# Shaping a minibinder against a FAS1-like dehydratase domain

The surface that this minibinder covers is centred on a β-strand with backbone groups free for pairing, bordered by loops and helices. It belongs to a bacterial FAS1-like dehydratase domain-containing protein.

Target sequence: MSAKGISKDLIGTKLDHYEFDVERGKIREFCQAIGETNPIYFDVEAAKKAGYEDTPAPPTYPTVIQFWGYPKIWQDMENMGVDTSRILHLKEKYTYLKPIYPGRVSSQGECINVTVGKMDTMTFKTTIKNAKGETIVEQEMSIFIRKPEA

Starting binder, 78 residues: GDEIWIGSYEADNGQRVLVIATLKEDGSLEITFIYEDVDNLPDTSSKLTPPRMEDGNVVVIIYDDDGRELAVVTAVPQ

A model of the two together, with the target as the first chain:
Amino acid sequence: MSAKGISKDLIGTKLDHYEFDVERGKIREFCQAIGETNPIYFDVEAAKKAGYEDTPAPPTYPTVIQFWGYPKIWQDMENMGVDTSRILHLKEKYTYLKPIYPGRVSSQGECINVTVGKMDTMTFKTTIKNAKGETIVEQEMSIFIRKPEA
Amino acid sequence: GDEIWIGSYEADNGQRVLVIATLKEDGSLEITFIYEDVDNLPDTSSKLTPPRMEDGNVVVIIYDDDGRELAVVTAVPQ
């Protein structure tokens, strides 16, 4: 059953907490696909000599995005009462605070803004943390939500 | 400076939607959707895949509510 109302009461609603594994092989495949050859992405010892803990994901590429649970965010929105069949994307922002390394990460989103008016909007902030509990990526997503037909 | 990729797609109402990806100097990535006429938004909802790089371009796939592909936006570097 989909909800029909968007209201400022949704501000502060937390979406489901998720954990998933960032895989070394996926980082390698991504780097190969884009022609990245810097050994820090392929060779742990080279990465360590360059000051990293492990082979990092490239900071400018969508490898980070792939583990933000894209289908899960839509289900989370539906569960909070948002009709995802009426969503139009407005803006997405990704802030990379620390390198993303192979290993387990966690993700949790929160509705941080709602506007209700001629056009309804929502903004979600998702925080990605590493296994040490440090925030490594922040993602903000802003959307339009079309009003139902009268 | 900032790195910028630009692409576009045609929505179901004939409106062009501009897609701008900006990699900021601080390493943050922004993806902005600019609708030609915000008072006449497209009728079909859109959901997108996370952006990814292919051959130096930023690629975003846009789906409708039935899971059908509406557009593959290939944003090219500026």

In the starting design, the binder's third strand pairs with the target's: binder Leu29, Ile31 and Phe33 form backbone hydrogen bonds with target Tyr94, Glu92 and Leu90, respectively. The following binder loop lies against target Leu88 and Met119, then leads into the fourth strand.

Every structure described here, and every gain, loss or neutral effect, is computed rather than measured. Each trial makes substitutions in the best binder so far, called the baseline.

## The paired strand and its neighbour

Trial 1. Were the binder to take on Ile31Lys, the predicted result would be a large loss of binding. Binder Ile31 pairs with target Glu92 through its backbone, whereas the lysine variant cannot be placed reliably on the target. Lysine offers the same backbone groups, so the problem presumably lies in fitting its long, charged side chain. The baseline stands.

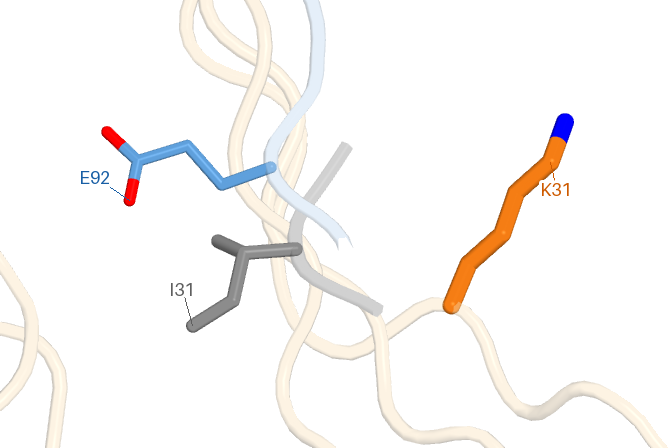
Ile31Lys, laid onto the earlier pose near target Glu92, with the old side chain gray, the new one orange and the target blue. Dashes in these pictures mark polar contacts in a single prediction; only those that persist from model to model count as bonds in the text.

Trial 2. Together, Ser46Val and Pro51Phe render the binder far stickier toward the target in the prediction. On the fourth strand, Pro51 has no consistent partner, while Phe51 rests against target Pro59 and Thr60. In the loop, Val46 gives up serine's backbone hydrogen bond to target Ile87 and only grazes target His89. Binder Leu48 shifts from target His89 to Phe67, and binder Thr49 gains a hydrogen bond to target Glu92. Burial of the new aromatic ring is a plausible cause, although neither substitution is tested alone. Both are carried forward.

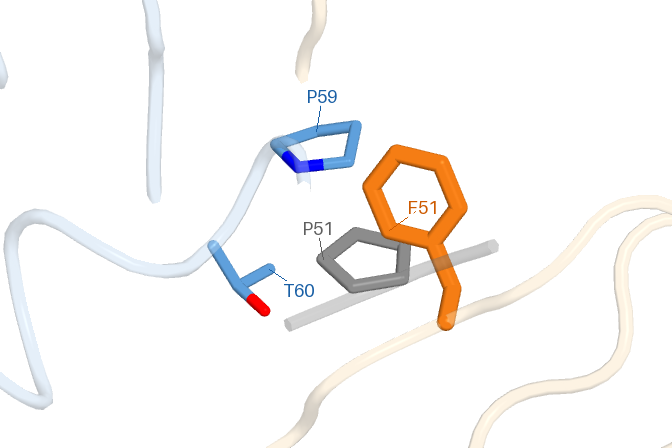
Pro51Phe beside target Pro59 and Thr60, with the old binder laid onto the new pose.

Trial 3. The variant with Leu29Met and Phe33Leu is compared with the baseline, and its predicted binding is judged far worse. Both third-strand positions keep their backbone hydrogen bonds, but Leu33 lacks the packing that phenylalanine makes with target His89 and Leu90. This suggests that strand pairing needs side-chain support, though Met29 may share the blame. Neither is kept.

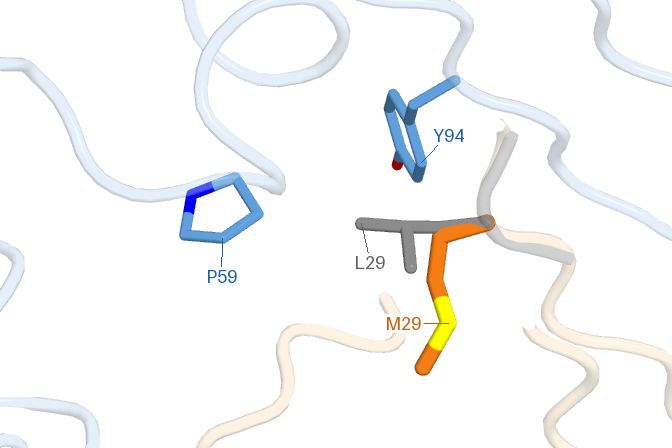
Leu29Met with target Pro59 and Tyr94.

Trial 4. Introduced into the binder, Glu30Gln gives a computed affinity that is severely compromised. Third-strand Glu30 lies against target Lys91 and Lys93; with glutamine, no dependable bound arrangement emerges. Because glutamine has nearly the same size but no charge, the lysine pair appears to favor an acidic partner. Glutamate stays.

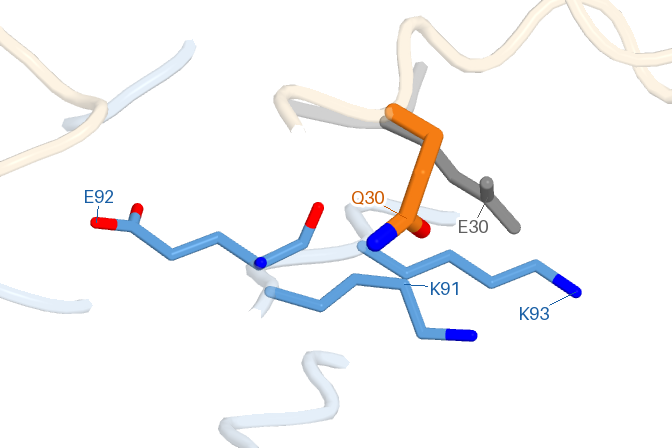
Glu30Gln, laid onto the earlier pose, with target Lys91, Glu92 and Lys93.

## Around the target's Phe67 and Trp74

Trial 5. Were the binder to acquire Ser28Phe and Lys47Tyr, binding would be expected to fall sharply. Third-strand position 28 touches target Lys93 and Thr95 with either side chain. On the fourth strand, Lys47 lies against target Phe67, whereas Tyr47 meets target Trp74 and Ile87 and forms hydrogen bonds with Thr84 and His89. Binder Leu48 also leaves target Phe67. The new contacts may not repay uncovering that ring, but the two substitutions cannot be separated. Both are dropped.

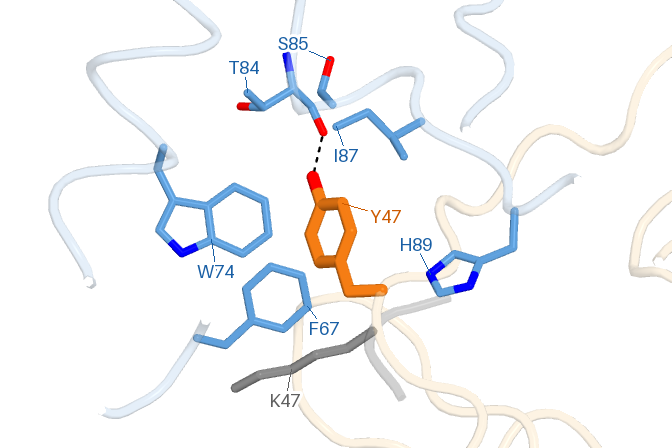
Lys47Tyr among target Phe67, Trp74, Thr84, Ile87 and His89.

Trial 6. Lys47Arg renders the modelled binder stickier toward the target. Arginine retains lysine's contact with target Phe67, adds target Trp74, and makes a hydrogen bond from its backbone to target His89. Its flat, positively charged guanidinium group suits aromatic rings, which probably explains the gain. Arg47 joins the baseline.

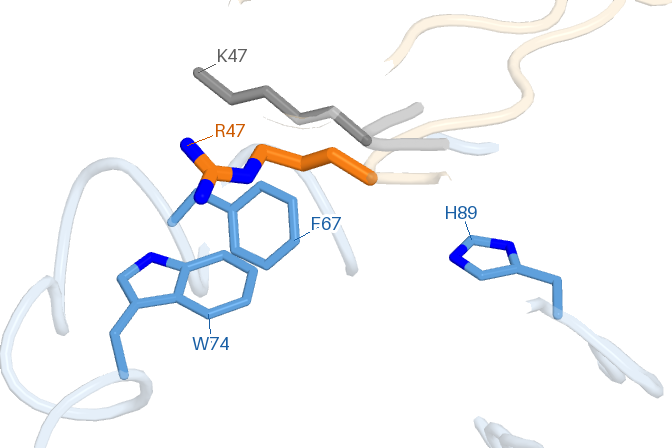
Lys47Arg with target Phe67, Trp74 and His89.

Trial 7. Set against the baseline, the variant with Ser45Lys and Arg52Val is predicted to bind far worse. Loop position 45 trades target Ser85 for Trp74, Thr84 and Ile87. Fourth-strand Arg52 hydrogen-bonds to the backbone of target Ile34 and touches Gly35 and Glu36, while valine merely rests on Ile34. Binder Val46 loses contacts too, and binder Arg47 leaves target Phe67. Either crowding by the lysine or loss of Arg52's polar reach could be responsible. The baseline is unchanged.

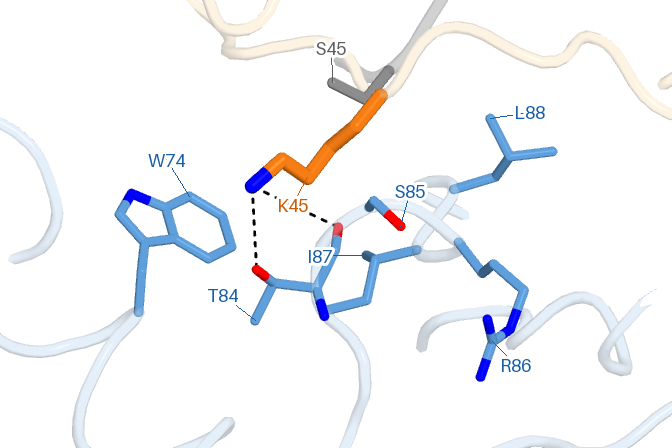
Ser45Lys with target Trp74, Thr84, Ser85 and Ile87.

## Along the target strand and its adjoining loop

Trial 8. Placed in the third strand, Thr32Tyr gives a greatly reduced predicted affinity. Threonine only brushes target Leu90 and Lys91, yet the tyrosine variant has no trustworthy placement on the target. There may be too little room for a ring, although the contacts do not establish this. Threonine stays.

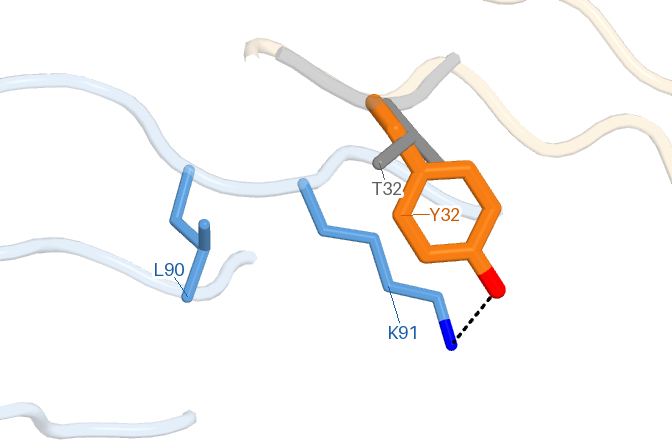
Thr32Tyr near target Leu90 and Lys91.

Trial 9. Were the binder to adopt Thr49Trp, the computed result would be a loss of binding. This fourth-strand position exchanges a hydrogen bond to target Glu92 for packing against target Thr63, His89 and Glu92. Meanwhile, binder Ser45 and Val46 lose their hold on target Ser85, Ile87 and His89. The bulky indole seems to fit at the expense of the neighbouring loop, and it is not retained.

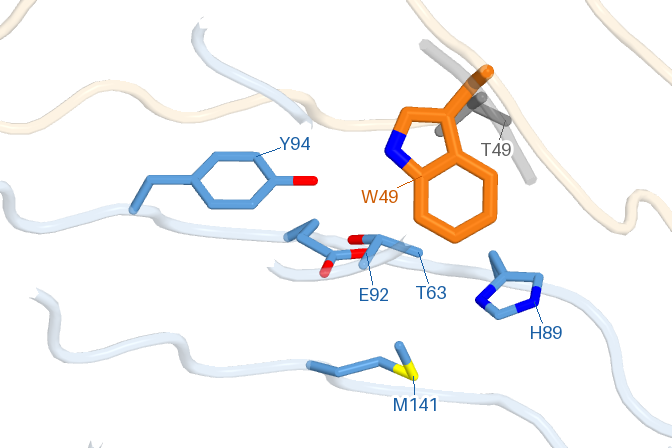
Thr49Trp with target Thr63, His89, Glu92, Tyr94 and Met141.

Trial 10. Glu30Asp with Arg52Trp leaves the binder much less sticky in the prediction. The shorter Asp30 keeps a salt bridge to target Lys91 but no longer reaches Lys93, which now has the like-charged binder Lys24 nearby. Trp52 touches target Ile34 without arginine's hydrogen bond, and binder Arg47, Pro50 and Phe51 all lose packing. Reach may matter at both substituted positions, but their effects are entangled. Neither is carried forward.

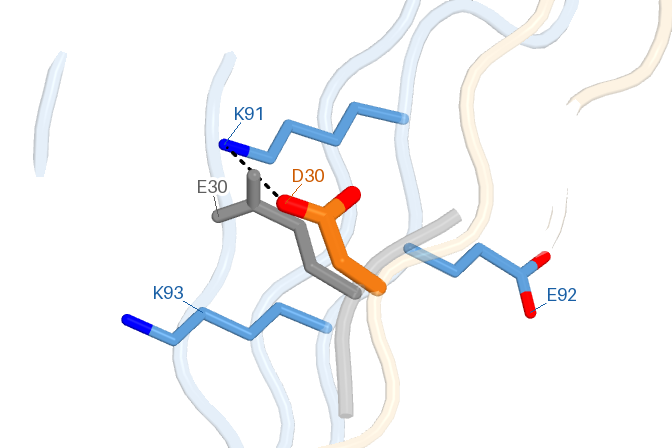
Glu30Asp with target Lys91, Glu92 and Lys93.

Trial 11. The variant with Tyr35Gln and Arg47Leu is weighed against the baseline, and its modelled binding is far worse. Third-strand Tyr35 covers target Leu88 and hydrogen-bonds to the backbone of His89; glutamine only skims target His89 and Phe144. Leu47 keeps target Trp74 but exchanges Phe67 for Ile87, and binder Phe33 loses its packing with target Leu90. Either smaller side chain could leave the interface less well filled. Both are discarded.

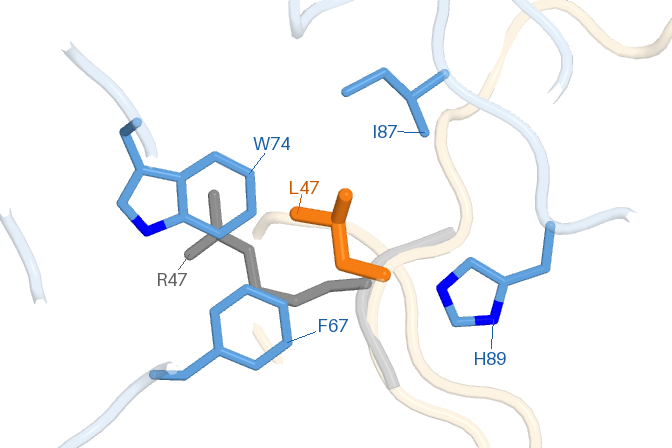
Arg47Leu with target Phe67, Trp74, Ile87 and His89.

Trial 12. Introduced into a binder loop, Asp65Glu gives a predicted affinity that is roughly conserved. Either acid makes only glancing contact with target Thr84 and Ser85, as befits a peripheral position. The salt bridge from binder Glu30 to target Lys91 disappears at no evident cost. The baseline retains aspartate.

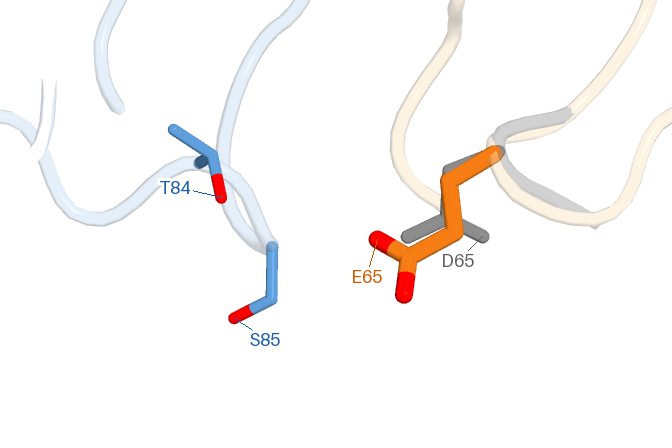
Asp65Glu near target Thr84 and Ser85.

## Between the target strand and the helices

Trial 13. Were the binder to carry Ile31Tyr, a large loss of binding would be expected. The backbone bond to target Glu92 survives, and the ring adds packing against target Thr60 and Glu92. These contacts do not explain the loss, though with the lysine result they suggest that the position needs a compact, nonpolar side chain. Isoleucine stays.

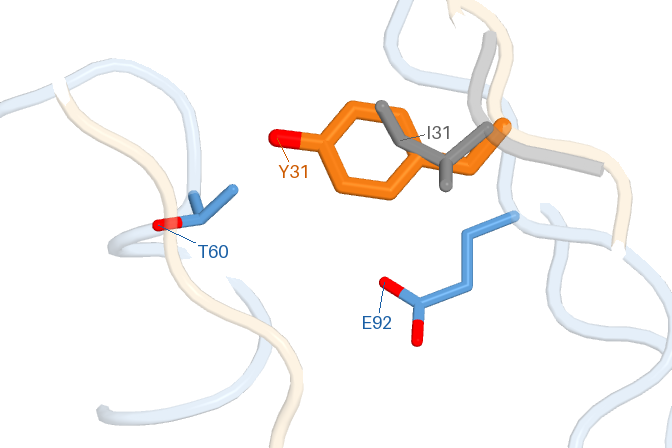
Ile31Tyr with target Thr60 and Glu92.

Trial 14. Ile61Met renders the binder about as sticky as before in the computation. On the fifth strand, isoleucine scarcely reaches target Ile34, whereas methionine settles against it. The cost of ordering a more flexible side chain may offset the added contact. The substitution is not adopted.

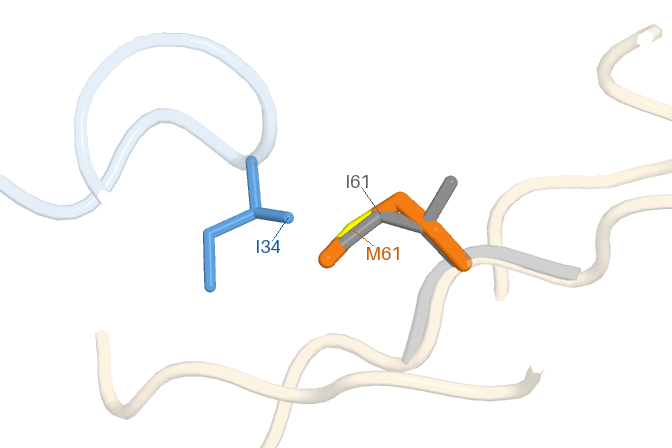
Ile61Met beside target Ile34.

Trial 15. The Pro50Leu variant is compared with the baseline, and its predicted binding is judged better. Proline touches target Phe30 and Ile34; leucine keeps Phe30 and extends instead to target Thr60 and Thr63. Binder Phe51 gains a backbone hydrogen bond to target Thr60, and binder Val46 meets target Leu88, while binder Thr49 now lies against target Glu92 without bonding to it. Leucine probably fills this helical patch better, and removing proline may also relax the fourth strand. Leu50 enters the baseline.

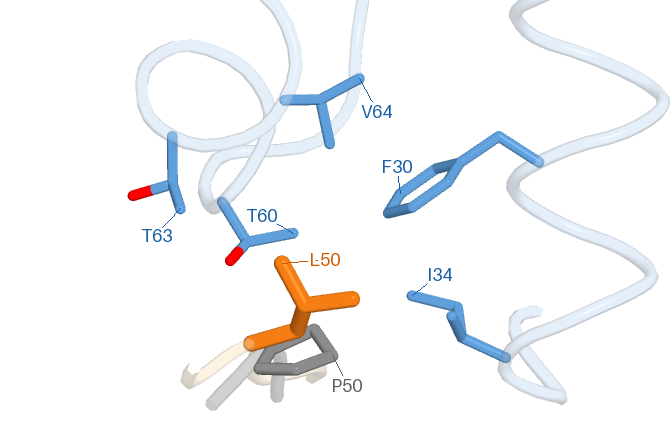
Pro50Leu among target Phe30, Ile34, Thr60, Thr63 and Val64.

Trial 16. Introduced into this baseline, Ile31Tyr gives a computed affinity that is again badly compromised. Tyrosine preserves isoleucine's backbone bond to target Glu92 and this time leans on target Tyr94, while binder Thr49 loses its packing with target Glu92. A poor result with either set of neighbours supports the inference that the ring is too bulky here. Isoleucine is retained.

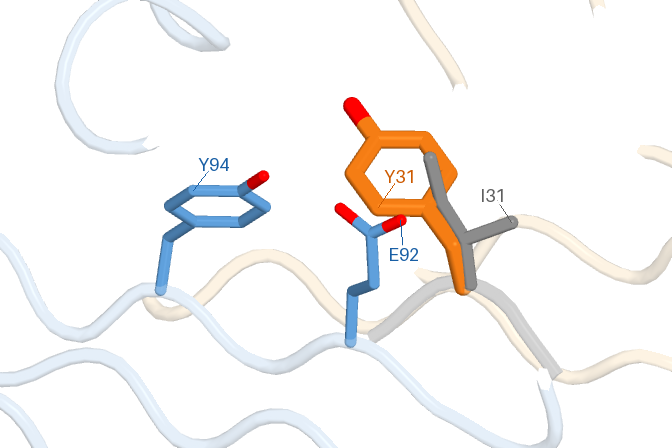
Ile31Tyr with target Glu92 and Tyr94.

## The whole interface

The best design of the series combines Ser46Val, Lys47Arg, Pro50Leu and Pro51Phe. It is predicted to bind far better than the start, and its interface is modelled with confidence.

Final sequence: GDEIWIGSYEADNGQRVLVIATLKEDGSLEITFIYEDVDNLPDTSVRLTLFRMEDGNVVVIIYDDDGRELAVVTAVPQ

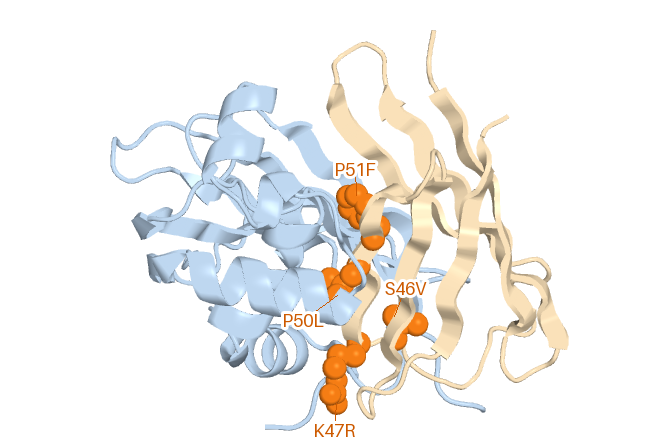
The final complex, with the target pale blue, the binder pale orange and the side chains that differ from the start as orange spheres.

Along the target strand, the predictions favor backbone pairing through binder positions 29, 31 and 33. They prefer glutamate at 30, facing target Lys91 and Lys93, with compact isoleucine at 31 and threonine at 32. Aromatic residues at 33 and 35 cover target Leu88 to Leu90, although the evidence for them comes from paired substitutions.

Toward the helices, the predictions favor arginine at binder position 47, beside target Trp74, and leucine at 50, against target Phe30, Thr60 and Thr63. Each is supported by a single substitution. Binder Val46 and Phe51 are favored as a pair, and Arg52, bonded to the backbone of target Ile34, appears worth keeping.

The predictions disfavor neutralizing binder position 30, placing lysine at 31, or putting large rings at 31, 32 or 49. Conservative changes at 61 and 65 make little difference. Added contact alone is a poor guide on this surface: the favored binder fills the helical patch while preserving the fit of its paired strand and adjoining loop.